# Editing a nanobody against an XRE family transcriptional regulator

The site on this XRE family transcriptional regulator from Pseudomonadota posed a mixed chemical problem. A binder had to satisfy the backbone of an exposed strand, cover the hydrophobic side chains beside it, and accommodate a helix bearing both acidic and basic residues.

Target sequence: MRMRSELMMSLDDLIKKKAWTQAEAARHLGITQPRVSELVNGKIQLFSLDQLMTLLARAGYRVEMKVKKIRAQKRAA

Starting nanobody: QVQLVESGGGLVQAEGSLRLSCLVSGDVDSLPRAGWYRQAPGKQREFVARILSEDATLYADSVRGRFTISKDNSKKTLYLQMGSLQPEDTAVYYCRLKYSGDYWGQGTQVTVSS

Predicted starting complex, target first:
């Protein structure tokens, strides 16, 4: 939950900084306009972590993660 | 309120390194959504890096593998380690904190000469 929330907020911030309409965001992110509406309305349960990382990559951003040799952190719910 | 002060900018030759610091003062327990932006002359301000969690960071593709963002909560300081610097990295660098409001520092100049 926390990681997906952070990625969704990063995408929302990007859309606002670019002053994209939902139609423009859909074109740049390679998804449908209804899908953009779900994104900007914060419907986190409709997006997987992988989907959000893919959208960020299409926007020119890269998520980097550390791999720890101890226990992996609990996944965001 | 919250105030942000950047430091560590300067003139450096291409392929050089710099470390930027952003000291955060005010009523802030952590550095939520802390990040760096930059603005080159005649261009719009652009995203550079942001901390997502203890184990994850977000970078603009143009700086991947060259820049590292980090923070020290006890010192209320955000860092940007910049390596393999190129002339196109020349810009004013700003730290940003989105907390109860949207806070920006005044910026620090980084100039990379050939």
């Amino acid at each position: 939950m926390r990681m997906r929330s952070e990625l969704m907020m990063s995408l929302d911030d990007l859309i606002k900084k670019k002053a994209w309409t939902q139609a423009e965001a859909a074109r740049h992110l390679g998804i449908t306009q209804p899908r953009v509406s779900e994104l900007v309305n914060g419907k986190i349960q409709l997006f997987s972590l992988d989907q959000l990382m893919t959208l960020l990559a299409r926007a020119g951003y890269r998520v980097e993660m550390k791999v720890k040799k101890i226990r992996a952190q609990k996944r965001a719910a | 309120q919250v105030q942000l002060v950047e430091s560590g900018g300067g003139l450096v030759q291409a392929e050089g390194s710099l470390r930027l610091s952003c000291l955060v003062s005010g009523d802030v327990d952590s550095l939520p959504r802390a990040g760096w932006y930059r603005q080159a002359p005649g261009k719009q301000r652009e995203f550079v890096a942001r901390i997502l969690s203890e184990d994850a960071t977000l970078y603009a593709d143009s700086v991947r593998g060259r820049f590292t963002i980090s923070k020290d909560n006890s010192k209320k300081t955000l860092y940007l380690q910049m390596g393999s610097l190129q002339p196109e990295d020349t810009a004013v660098y700003y730290c940003r904190l989105k907390y109860s409001g949207d806070y920006w520092g005044q910026g620090t100049q980084v100039t990379v000469s050939s």

All structures and binding changes here came from a model's prediction of each variant's interface, and none was measured. Numbering runs sequentially along each chain, without an antibody scheme. Each design was compared with the working design, meaning the best so far.

## 1. R33K

The binder's R33, in CDR1, formed a salt bridge with target E6 and lay against M9. Binding was evaluated for R33K, which was predicted to hurt it. The model could not place the variant reliably. Since lysine kept the charge, arginine's reach or broad guanidinium group may have mattered.

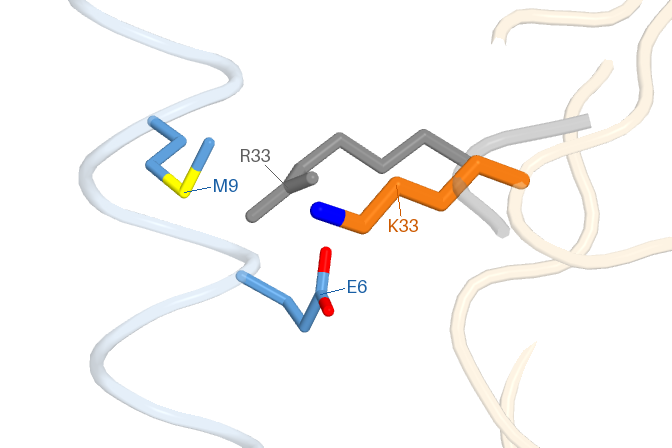
R33K beside target E6 and M9, with the old side chain gray, the new one orange and target residues blue. Only one of the repeated predictions is pictured each time, with dashes for its possible hydrogen bonds; some don't hold up in repeat predictions, and the text doesn't count them.

## 2. L52E

In CDR2, the binder's L52 nestled against target M3, L7 and V63. Under L52E, the modelled interaction was disfavoured. No dependable binding mode emerged, plausibly because burying a carboxylate among hydrophobic groups is costly.

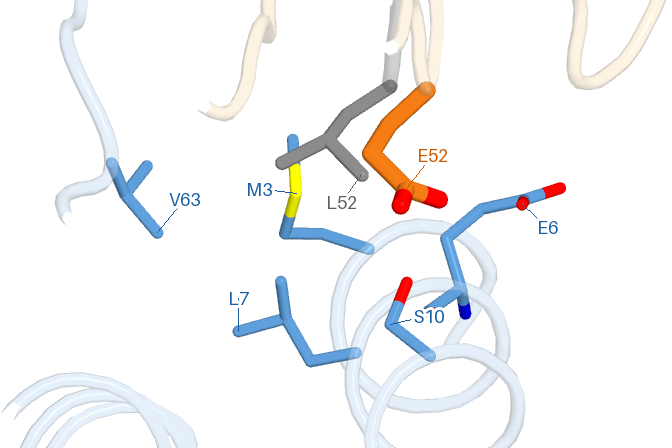
L52E laid onto the earlier design's pose, with target M3, E6, L7, S10 and V63.

## 3. E54L

The binder's E54, also in CDR2, only grazed target K66. The model suggested that E54L hindered recognition. The complex became uncertain, which such a marginal original contact did not explain.

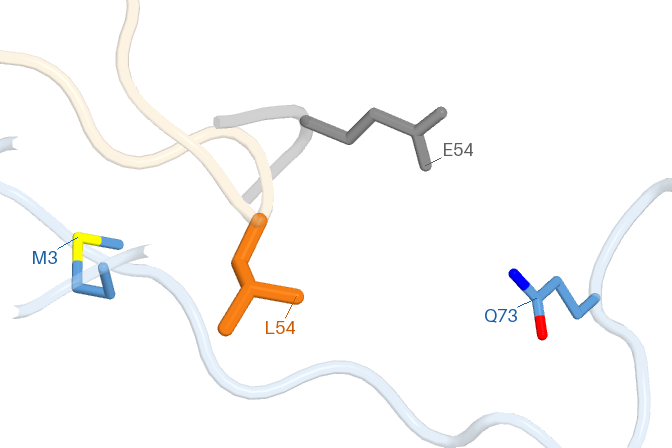
E54L with target M3 and Q73.

## 4. K98L

The binder's CDR3 residue K98 just brushed target D13. K98L left predicted binding about as it was, and was not kept. Leucine found no lasting contact, and lysine apparently had little to lose in this setting.

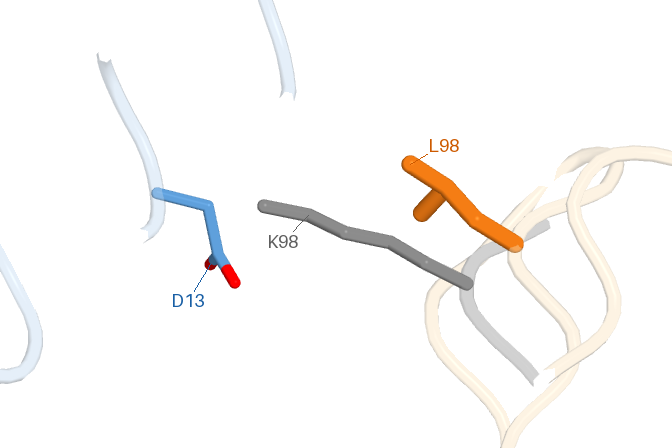
K98L with target D13.

## 5. L58I

The binder's L58, in CDR2, rested against target L56, Y61 and V63. When binding was computed for L58I, the edit hurt it. No convincing arrangement remained. These side chains are isomers, so the patch probably needed leucine's shape, with its branch farther from the backbone.

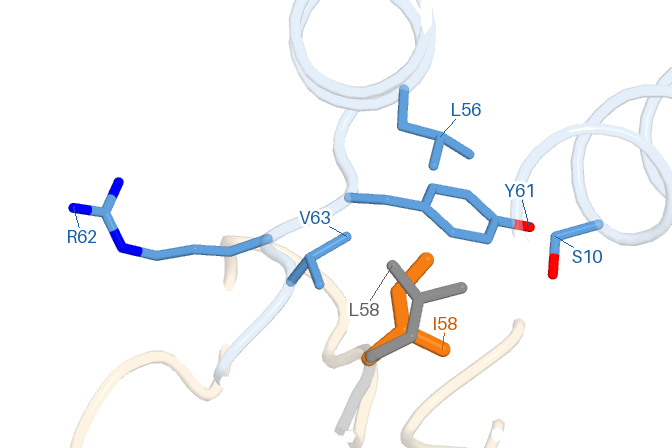
L58I with target S10, L56, Y61, R62 and V63.

## 6. R33T+D55L

The binder's R33 paired with target E6, while its CDR2 residue D55 made a salt bridge to target K68 and a backbone hydrogen bond to K66. Under R33T+D55L, the predicted interaction was disfavoured. The binder's placement became unreliable, perhaps through losing both charge pairs, though neither edit could be blamed alone.

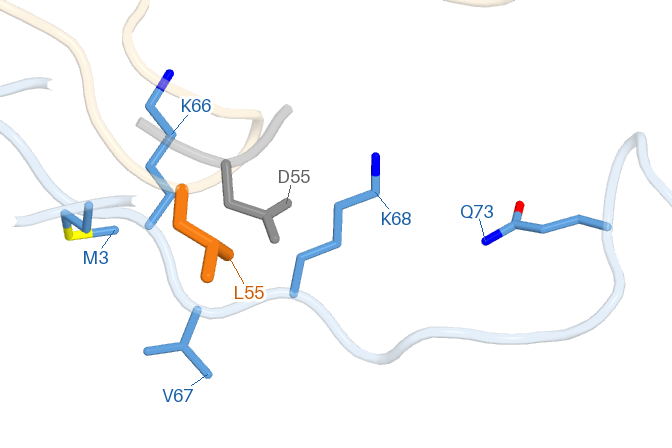
D55L with target M3, K66, V67, K68 and Q73.

## 7. L52W

L52W put a large aromatic ring where the binder's leucine met target M3, L7 and V63. The model suggested that this hindered recognition, and it settled on no clear complex. Together with L52E, this implied a spot requiring both nonpolar character and modest size.

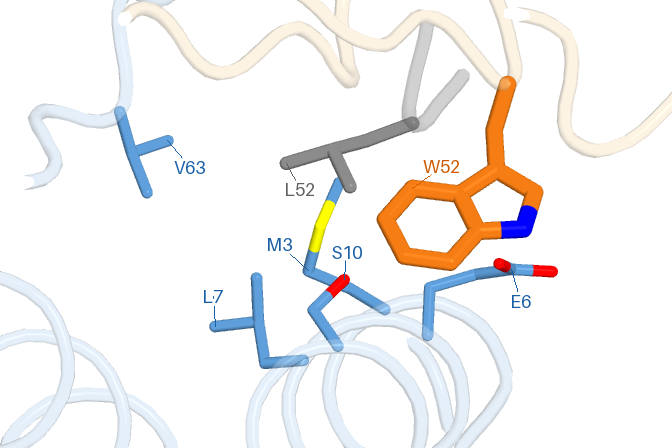
L52W laid onto the earlier design's pose, with target M3, E6, L7, S10 and V63.

## 8. Y59E+R96N

The binder's Y59, in CDR2, hydrogen-bonded backbone to backbone with target R62 and leaned on E64. Its CDR3 residue R96 paired with target D13 but sat near the positive K17. Y59E+R96N strengthened predicted binding and became the working design.

E59 kept both contacts despite sharing a charge with target E64, while N96 made no steady contact. Binder K98 now bridged to target D13 and binder Y37 reached target K17, although binder A56 lost target M3. Less crowding of positive charges may have helped, but the edits were not tested separately.

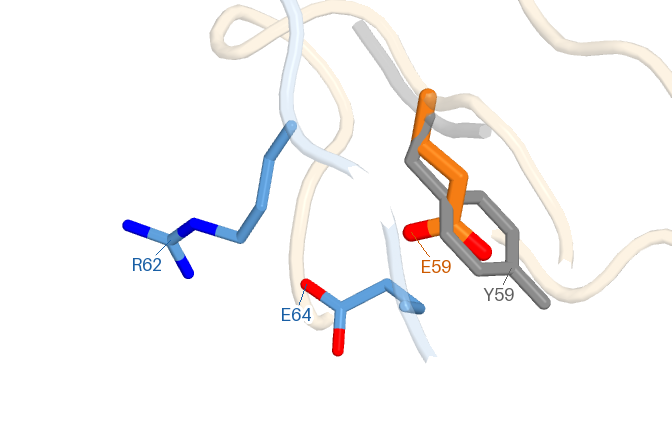
Y59E with target R62 and E64.

## 9. A56G

The binder's A56, in CDR2, touched target M65. Binding was evaluated for A56G, which was predicted to hurt it. The model lost confidence in the complex. Glycine removed a packing methyl group and may also have loosened the backbone.

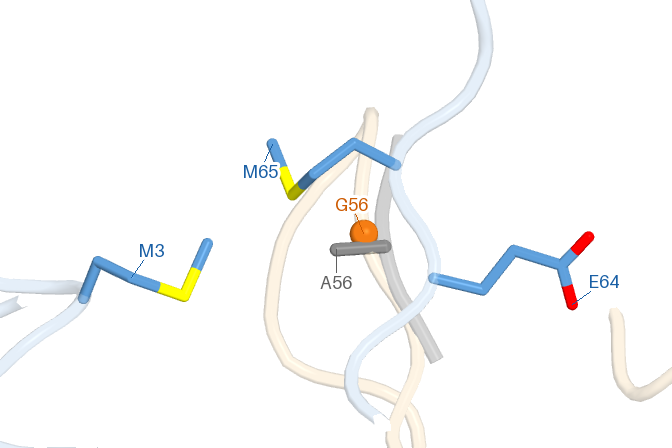
A56G with target M3, E64 and M65.

## 10. D55S+E59Y

The binder's D55 engaged target K66 and K68, and its E59 met target R62 and E64. Under D55S+E59Y, the computed interaction was disfavoured. Both backbone hydrogen bonds survived and binder A56 regained target M3, but serine lost the contact with target K68. That loss, the returning tyrosine or both could have been responsible.

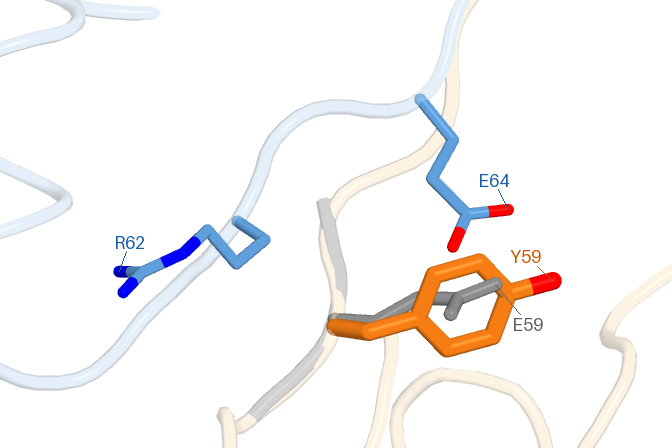
E59Y with target R62 and E64.

## 11. R33N+D55G

R33N+D55G replaced the binder's salt-bridge partners for target E6 and K68. The model suggested that the pair greatly hindered recognition. No trustworthy pose remained. Lost charge pairing and a more flexible CDR2 were plausible causes, with their shares unknown.

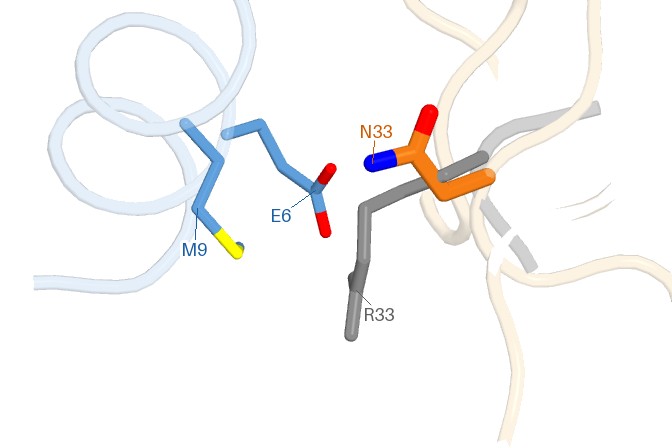
R33N laid onto the earlier design's pose, with target E6 and M9.

## 12. D55W

Here the binder's D55, which contacted target K66 and K68, was changed alone. D55W weakened predicted binding. Tryptophan retained the backbone bond and reached target M3 and M65, but gave up K68. The extra nonpolar contact apparently did not make up for losing a small acidic residue near the target's lysines.

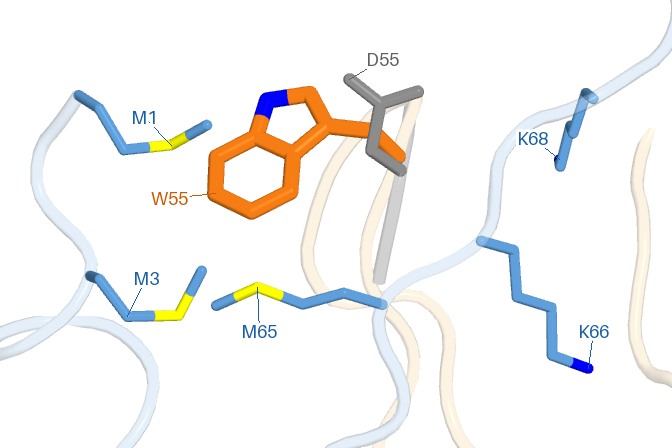
D55W with target M1, M3, M65, K66 and K68.

## 13. R50Y

The binder's R50, in CDR2, hydrogen-bonded to target S10 and formed a salt bridge with D13. Binding was computed for R50Y, which hurt it severely. The variant could not be positioned with confidence, probably because a rigid, neutral ring could not reproduce arginine's links to the helix.

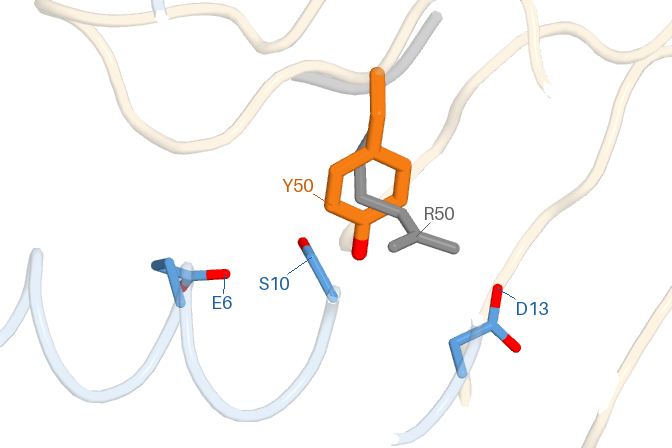
R50Y with target E6, S10 and D13.

## 14. E59V

The binder's E59 held the backbone of target R62 while lying against the acidic E64. Under E59V, the predicted interaction was favoured, and the edit joined the working design. Valine preserved the backbone bond and touched both target residues. It likely helped by removing charge repulsion, and its branched shape also suits a strand.

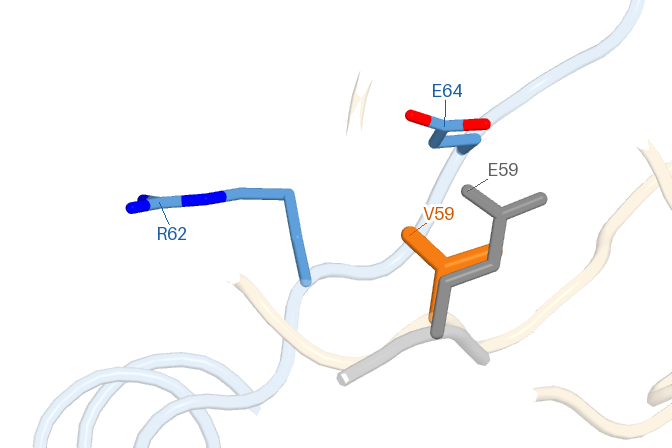
E59V with target R62 and E64.

## 15. K98L

By now the binder's K98 formed a salt bridge with target D13 but also approached the positive K17. The model suggested that K98L enhanced recognition, so it was carried forward.

Leucine still lay against target D13. Elsewhere, binder D61 gained packing with target R62, binder R64 bridged to target E64, and binder D102 came near the like-charged target D13. Relief of repulsion from target K17 may have outweighed the lost salt bridge. The same edit was neutral in design 4, perhaps because lysine had hardly engaged the target before positions 59 and 96 changed.

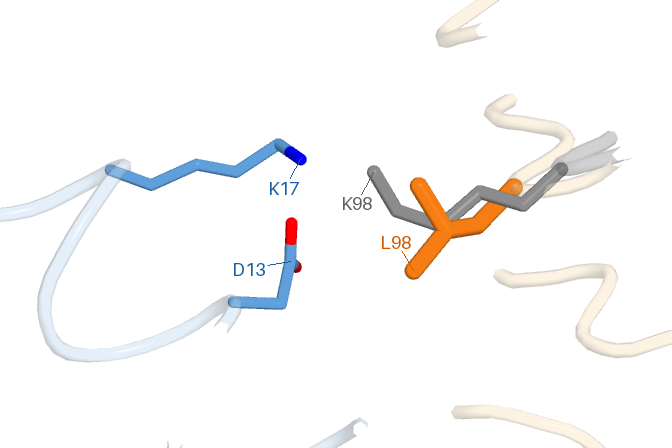
K98L with target D13 and K17.

## 16. T57R

The binder's T57, in CDR2, shared a backbone hydrogen bond with target E64. T57R left predicted binding essentially unchanged and was not adopted. Arginine kept that bond while approaching the positive target K66, suggesting that this position worked mainly through its backbone.

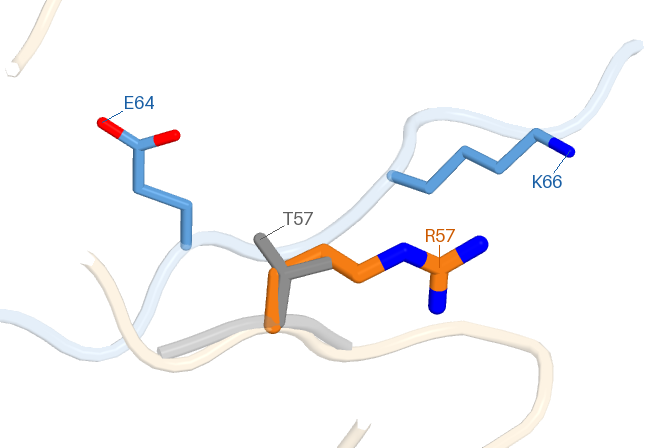
T57R with target E64 and K66.

## The final design and what this target wants

The best design was number 15, carrying Y59V+R96N+K98L. Its predicted binding was far better than that of the starting nanobody, although the model was only moderately confident of the interface.

Final sequence: QVQLVESGGGLVQAEGSLRLSCLVSGDVDSLPRAGWYRQAPGKQREFVARILSEDATLVADSVRGRFTISKDNSKKTLYLQMGSLQPEDTAVYYCNLLYSGDYWGQGTQVTVSS

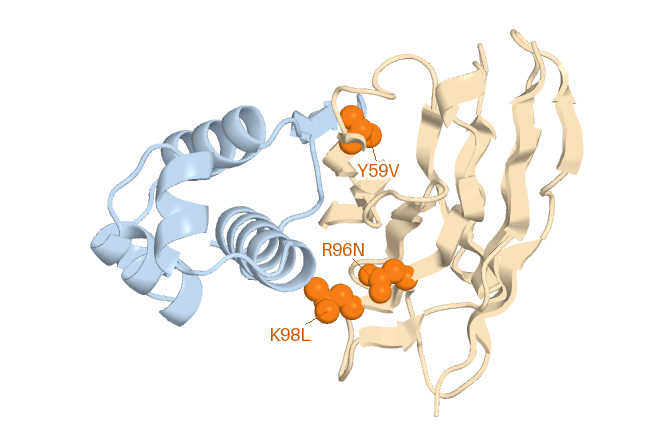
The final complex, with the target pale blue, the binder pale orange and side chains that differ from the start as orange spheres.

The predictions favoured a binder running along the target's strand, with binder positions 55, 57, 59 and 61 making backbone bonds to target K66, E64, R62 and G60, respectively. At binder position 59, valine was preferred to an acid beside target E64. Aspartate was preferred to tryptophan at position 55, although its salt bridge to target K68 was absent from the final model, leaving the reason uncertain.

The hydrophobic patch favoured closely fitting aliphatic side chains: binder L52 on target L7 and V63, binder A56 on target M65, and binder L58 on target L56, Y61 and V63. Charge or bulk at 52, glycine at 56 and altered branching at 58 all lowered predicted binding.

Along the helix, the model favoured arginine at binder position 33 for target E6, where even lysine fell short, and at position 50 for target S10 and D13. It also favoured a design with neutral residues at binder positions 96 and 98, suggesting that further positive charge near target K17 was best avoided, even when it offered a salt bridge to D13.